Side-chain replacements in a minibinder against the peroxide-responsive repressor PerR

The starting design is a 63-residue minibinder that lays two helices against its target, the bacterial peroxide-responsive repressor PerR.

Target sequence: MLTTGLLSSIINSNKNNNSYSFNESAAMKYSRQRELVLQAVRENPIHPTADQVYHILKKDNPQISLATVYRNLNLLSQTGQIVKIPLPNQGDRFDGHTVPHYHMLCQQCGQVFDLQLSLLDGLDEQIQASTGFAVTGHQLIVTGYCPHCQQAGADSTAH

Starting design: SLSLEEQFEALARRERESLKEKLGVDYSFEEYMKQEGPEVLDFWVFLLKWKAKKEAKGSSANQ

The predicted pose of the binder on its target:
């Protein structure tokens, strides 16, 4: 159960009779924060985590919170302006490159790389035909060890 | 069905749980509301209005 007084106070301070009113100042603020997050992802093509985007933005925007960054990353993903790469046990990554493509995950360092492989044309149609599922798309993440970690791993296993 | 307060509570709870699960950030509810409450409320109200407008437009186009 929420703290009724605090939540009600916040909601009522933003209410107007029968509906919430749109606040032009708040809309400009949210638009600016959303734009900052978008540009951080686009300018840092390392498939960043939400925490990495936050760290990048905090330097010049000390008032921004991790919750605000994460909220905007999810909205930008939902609207198709960035791509969310869900990694169930690794945390989500974000990609400013929205043209469909595939990824690789290094199981050692956790970095995500673009996979230079042509799309598997017809995959969605084939799955729909064989299962009856209404297929809306797919993502492909190949797991393994990047060249750098393979070299480090060979040296480490001598231990 | 759900009041605006109940809708906001559900959104705030889901975001807090997602922050904990995905990012390891464990806000108490009081901390969350003190740090994020006013701005997160305005953001979610904007989003709810945007989704409602988009759904109404889609319905009108079919009529």
């Amino acid at each position: 159960m929420l703290t009724t007084g605090l939540l009600s106070s916040i909601i009522n301070s933003n209410k107007n009779n029968n509906s919430y009113s749109f606040n032009e100042s708040a809309a400009m603020k949210y638009s600016r924060q959303r734009e900052l997050v978008l540009q951080a992802v686009r300018e840092n093509p390392i498939h960043p985590t939400a925490d990495q985007v936050y760290h990048i933005l905090k330097k010049d925007n000390p008032q921004i919170s991790l919750a605000t960054v994460y909220r905007n990353l999810n909205l930008l993903s939902q609207t198709g302006q960035i791509v969310k790469i869900p990694l169930p046990n690794q945390g989500d990554r974000f990609d400013g490159h929205t043209v469909p493509h595939y990824h690789m995950l290094c199981q050692q360092c956790g970095q995500v790389f673009d996979l230079q492989l042509s799309l598997l044309d017809g995959l969605d149609e084939q799955i729909q035909a064989s299962t009856g599922f209404a297929v809306t798309g797919h993502q492909l993440i190949v797991t393994g060890y990047c060249p750098h970690c393979q070299q480090a791993g060979a040296d480490s296993t001598a231990h | 069905s759900l009041s605006l307060e109940e809708q906001f509570e559900a959104l705030a709870r889901r975001e807090r749980e997602s922050l904990k699960e995905k990012l390891g950030v464990d806000y108490s509810f009081e901390e969350y509301m003190k740090q994020e409450g006013p701005e997160v409320l305005d953001f979610w109200v904007f989003l709810l209005k945007w989704k409602a407008k988009k759904e109404a437009k889609g319905s009108s186009a079919n009529q």

The binder's first helix rests Leu19, Lys22 and Leu23 on target Tyr70, with Phe8 against target Leu7. Its second helix reaches target Leu6 and Ile10 through Met33 and Leu41, and target Tyr30 through Glu39, Asp42 and Phe43. No binder here has been made or tested; all structures and binding effects are predictions.

1. Gly37Asp adds an acidic side chain in the binder's second helix, where glycine has no lasting target contact. The predicted binding outlook is negative. The variant cannot be placed reliably on the target; one possibility is that this position has little room for a side chain.

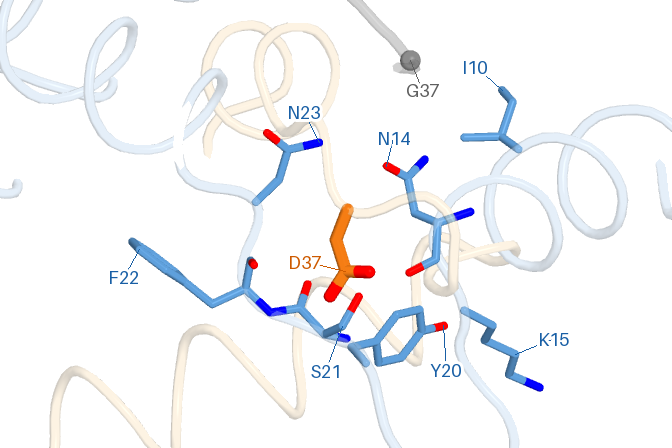
Gly37Asp overlaid on the earlier pose, with the old residue gray, the new one orange and target residues, including Asn14, Tyr20 and Phe22, blue. Each close-up shows one of several predicted models, with close polar atoms joined by dashes; the discussion ignores those that don't recur across predictions.

2. Leu23Val shortens a first-helix residue that touches target Ala50, Leu66 and Tyr70. Predicted binding is essentially unaffected, and leucine stays. Valine keeps Leu66 and Tyr70, which may be enough, although the Ala50 contact and hydrogen bonds elsewhere to target Ser8 and Tyr30 disappear.

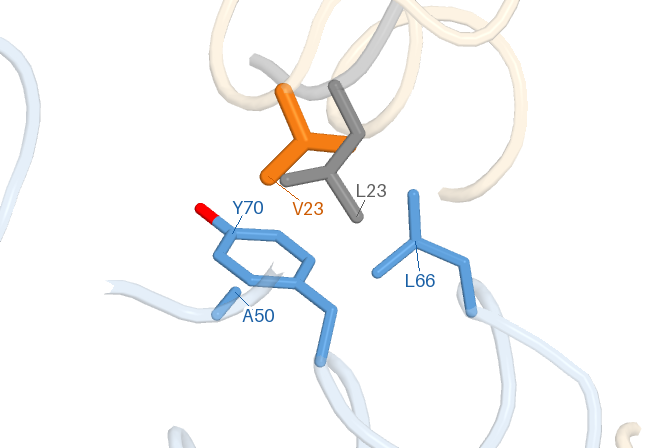
Leu23Val beside target Ala50, Leu66 and Tyr70.

3. Leu19Glu puts a charge in the first helix, where leucine lies against target Ala67 and Tyr70. Following this replacement, the binder is expected to bind more weakly. No dependable pose emerges, plausibly because a carboxylate is costly to bury against a methyl group and an aromatic ring.

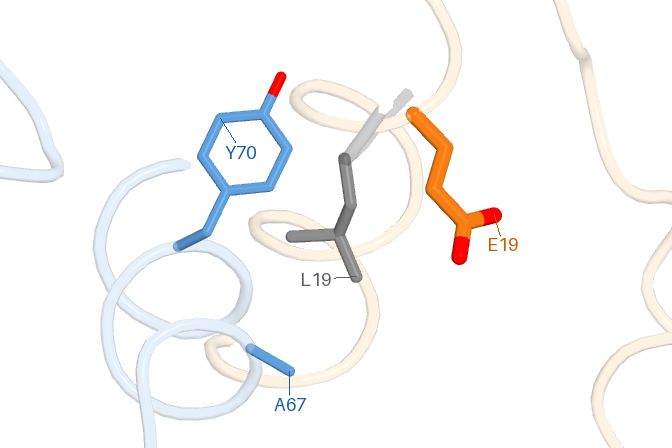
Leu19Glu overlaid on the earlier pose, with target Ala67 and Tyr70.

4. Glu15Trp exchanges the first-helix glutamate that forms a salt bridge with target Arg71 for a large aromatic residue. Were the binder to take it on, the predicted result would be a loss of binding. The new contacts are uncertain; the missing charge or the added bulk could be responsible.

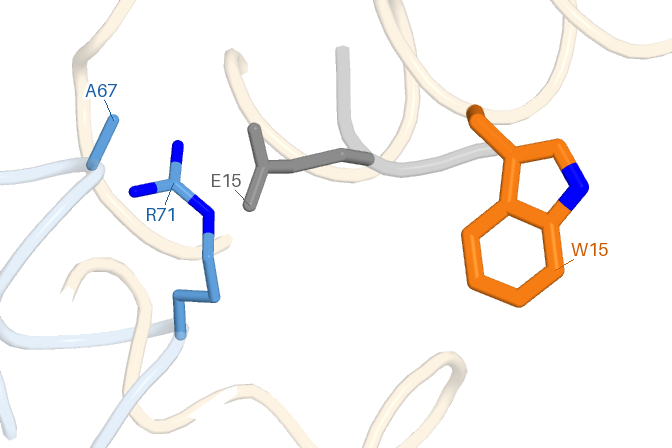
Glu15Trp overlaid on the earlier pose, with target Ala67 and Arg71.

5. Glu39Met replaces a second-helix glutamate that has a salt bridge to target Lys29 and a backbone hydrogen bond to target Tyr30. The modelled effect is a looser hold, with no well-defined pose. Methionine cannot pair with lysine, and this arrangement may depend on that pairing.

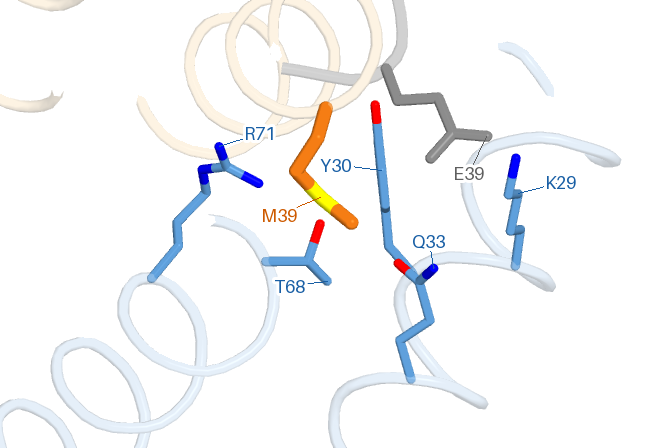
Glu39Met overlaid on the earlier pose, with target Lys29, Tyr30 and Gln33.

6. Glu36Asn alters a second-helix residue that hydrogen-bonds to target Ser65 and touches target Ala67. Built from the running best, the variant is predicted to be the weaker binder. Its placement is unresolved, but the shorter, neutral asparagine may fail to reach Ser65.

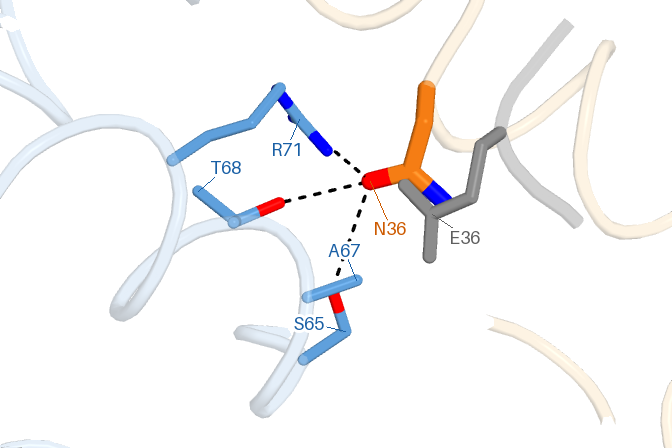
Glu36Asn beside target Ser65, Ala67, Thr68 and Arg71.

7. Glu15Asn substitutes a small amide for the binder's salt-bridge partner of target Arg71. The computed binding outlook is negative, so the starting design is still the running best. No trustworthy pose results. Since both small and large neutral residues fare worse here, lost charge is a likelier cause than size.

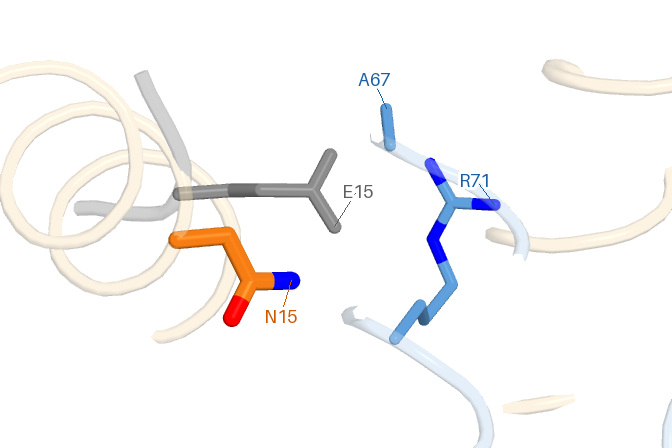
Glu15Asn overlaid on the earlier pose, with target Ala67 and Arg71.

8. Leu4Phe and Phe43Glu come together. Leu4, in the first helix, has no persistent target contact, while Phe43, in the second, lies against target Tyr30, Arg71 and Leu75 and has a backbone hydrogen bond to Tyr30. Predicted binding improves, and this variant becomes the running best. In a shifted pose, Phe4 only grazes target Ile10 and Ile11, whereas Glu43 forms salt bridges with target Arg34 and Arg71 and touches Met28 and Leu75. Binder Glu36 gains a hydrogen bond to target Thr68, and Asp42 a salt bridge to target Lys29; the losses include Glu15's bridge to Arg71. An acid plausibly suits this basic patch, but neither replacement is tried alone, so neither can take the credit.

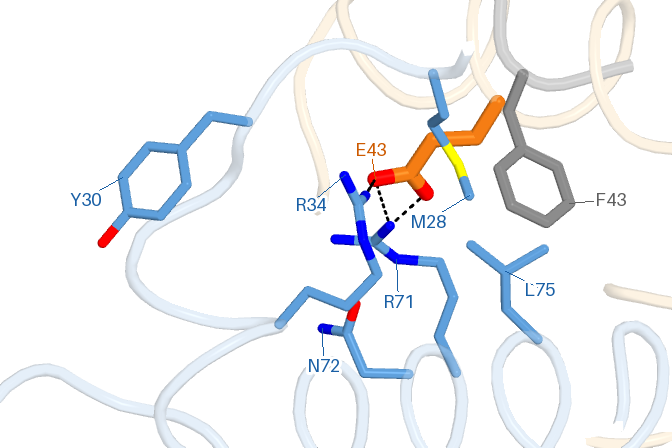
Phe43Glu among target Met28, Tyr30, Arg34, Arg71 and Leu75.

9. Phe4Met puts a flexible chain in place of the ring that brushes target Ile10 and Ile11. Following this replacement, the binder is predicted to bind more weakly, and its pose is uncertain. The ring appears to matter, though its faint contacts do not explain why.

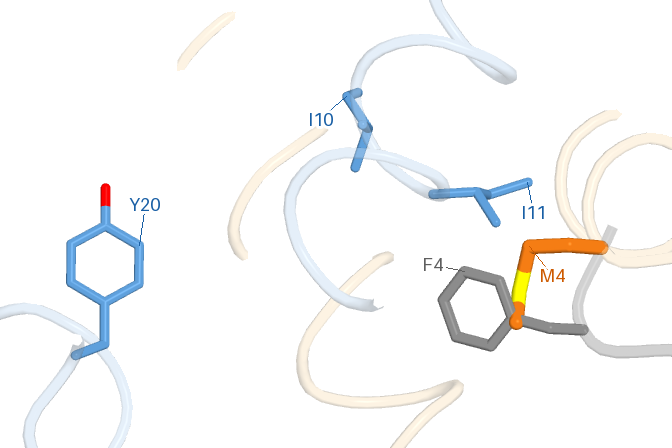
Phe4Met near target Ile10, Ile11 and Tyr20.

10. Glu5Met and Phe46Tyr change one residue in each helix: Glu5 rests on target Leu7 and Ile11, and Phe46 on target Phe22 and Met28. Taking on both would be expected to cost binding. The binder shifts, bringing Met5 against target Leu7 and Ser8 and Tyr46 against target Ala27 and Met28, while Glu43 leaves Met28. Poorer nonpolar packing from either replacement could be the cause.

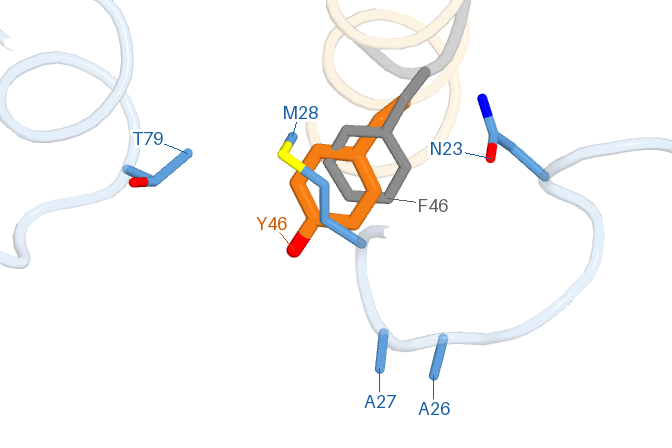
Phe46Tyr near target Ala26, Ala27 and Met28, with the earlier binder overlaid on the new pose.

11. Phe8Tyr and Phe29Trp enlarge an aromatic residue in each helix. Phe8 touches target Leu2, Leu7 and Ile10, and Phe29 touches Leu2. The computed hold on the target is looser. Tyr8 gives up Leu2, Trp29 adds target Leu6 and Ile10, and Glu43 loses target Met28. This nonpolar surface may disfavor the hydroxyl or the larger ring; the two effects cannot be separated.

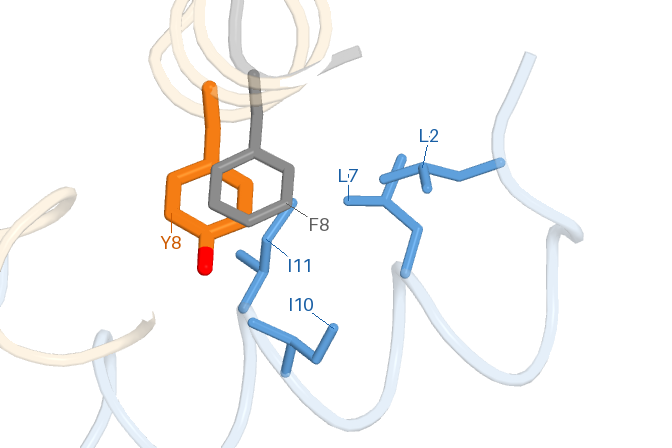
Phe8Tyr beside target Leu2, Leu7, Ile10 and Ile11.

12. Glu39Met returns, now in a design where Glu39 has no stable target contact. Built from the running best, this variant is predicted to be by far the stronger binder, and it is carried forward. The pose shifts again, and Met39 settles against target Tyr30. Binder Glu15, Ser18 and Leu23 gain packing with target Arg71, Tyr70 and Ala50, respectively, while Asp42 loses its bridge to target Lys29 and Glu43 parts from target Arg34 and Met28. The contrast with trial 5 suggests that methionine pays off once the glutamate it replaces no longer holds a salt bridge.

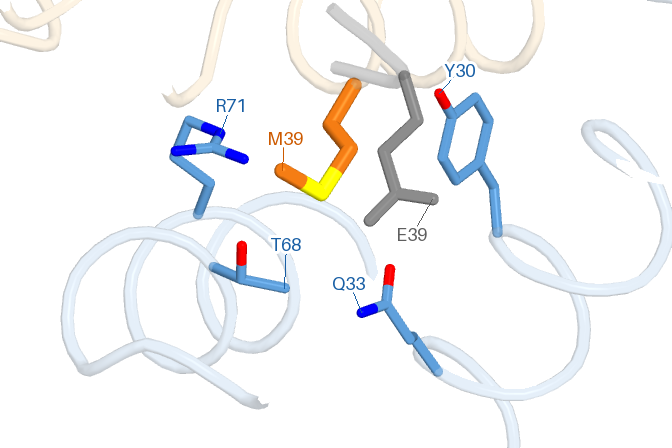
Glu39Met near target Tyr30, Gln33, Thr68 and Arg71, with the earlier binder overlaid on the new pose.

13. Trp50Asn shrinks a second-helix residue that leans on target Thr79. The predicted outlook for binding is negative. Asn50 scarcely reaches Thr79, and binder Ser18, Val25 and Leu41 lose packing with target Tyr70, Leu66 and Phe22, respectively. The broad indole ring probably helps seat this end of the helix.

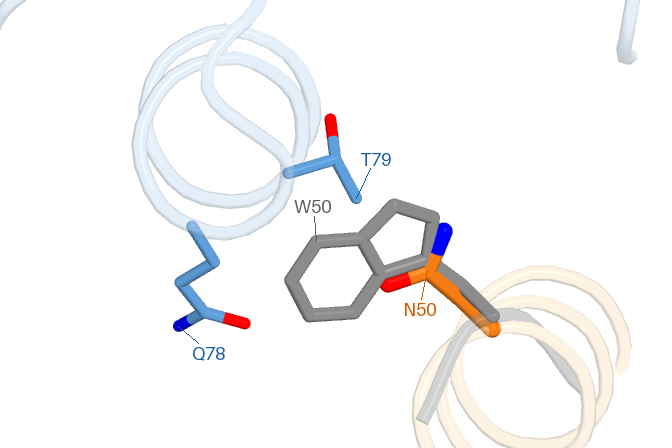
Trp50Asn beside target Gln78 and Thr79.

14. Leu23Tyr introduces a ring where leucine meets target Ala50, Leu66 and Tyr70. Predicted binding suffers greatly. Tyrosine keeps the same partners, and binder Leu41 loses target Asn14, which hardly explains so large a drop. Given that valine is tolerated, the site may be too tight or too nonpolar for tyrosine.

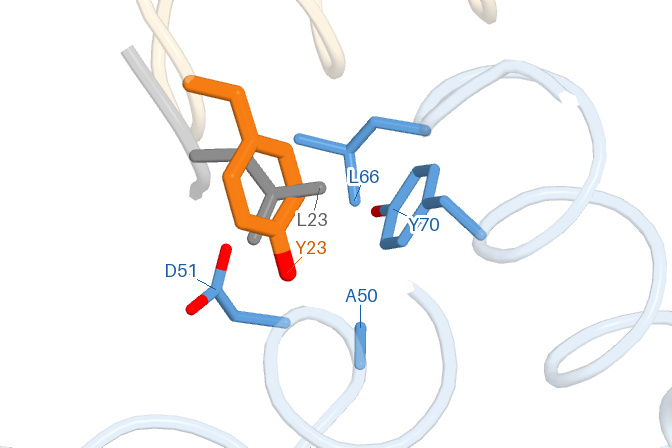
Leu23Tyr among target Ala50, Asp51, Leu66 and Tyr70.

15. Tyr32Phe removes the hydroxyl from a second-helix residue that hydrogen-bonds to target Arg71. Following this replacement, the binder is expected to bind far more weakly. Phe32 only skims Arg71, and binder Ser18 and Leu19 lose their contacts with target Tyr70. The hydroxyl seems to anchor an arrangement that also supports the first helix.

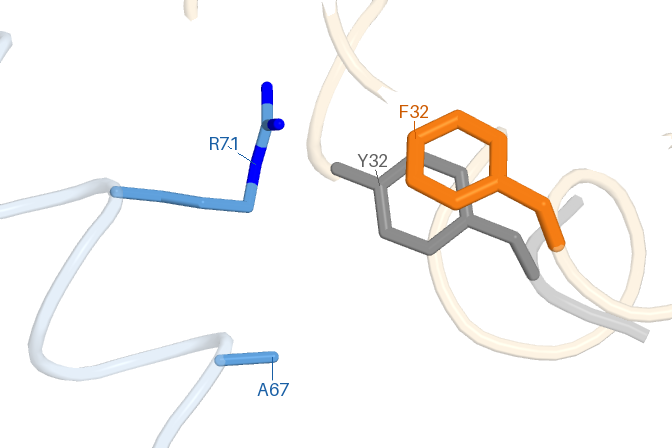
Tyr32Phe beside target Ala67 and Arg71.

16. Val45Met lengthens a second-helix residue in marginal contact with target Tyr20. Were the binder to take it on, predicted binding would be about the same, and valine stays. Met45 lies against Tyr20, and binder Phe4 and Pro38 gain target Ile11 and Tyr30, but Val25 and Leu41 lose target Leu66 and Phe22. These gains and losses may cancel.

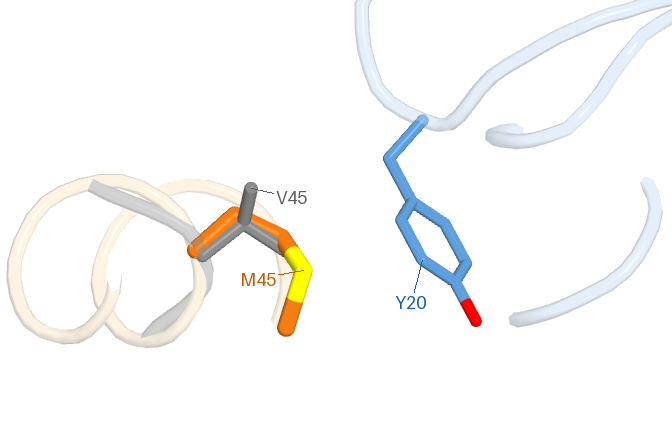
Val45Met beside target Tyr20.

The best design overall is that of trial 12, which carries Leu4Phe, Glu39Met and Phe43Glu. It is predicted to bind far better than the starting design, and its interface is modelled with confidence.

Final design: SLSFEEQFEALARRERESLKEKLGVDYSFEEYMKQEGPMVLDEWVFLLKWKAKKEAKGSSANQ

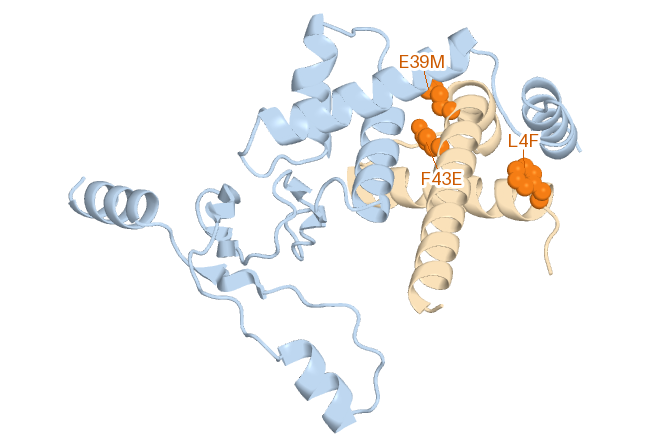
The whole final complex, with the target pale blue, the binder pale orange and the side chains that differ from the start as orange spheres.

The predictions favor a binder that surrounds target Arg71 with polar partners: a hydrogen bond from Tyr32 and salt bridges from Glu36 and Glu43. These glutamates also hydrogen-bond to the target, Glu36 to Ser65 and Thr68 and Glu43 to Asn72. Around target Tyr70, modest aliphatic residues are favored at binder positions 19 and 23, alongside Ser18 and a Lys22 that pairs with target Asp92. Nonpolar packing completes the interface, with binder Phe4 on target Tyr20, Phe8 and Met33 on target Leu7 and Ile10, Trp50 on target Thr79, and Met39 on target Tyr30. Methionine at 39 helps in the design carrying Phe4 and Glu43, but hurts in the starting one.

The predictions argue most strongly against tyrosine at binder position 23 and loss of the hydroxyl at 32. They also disfavor shrinking the aromatics at 4 and 50 and, at least in the starting design, placing acids at 19 or 37 or removing them from 15 or 36.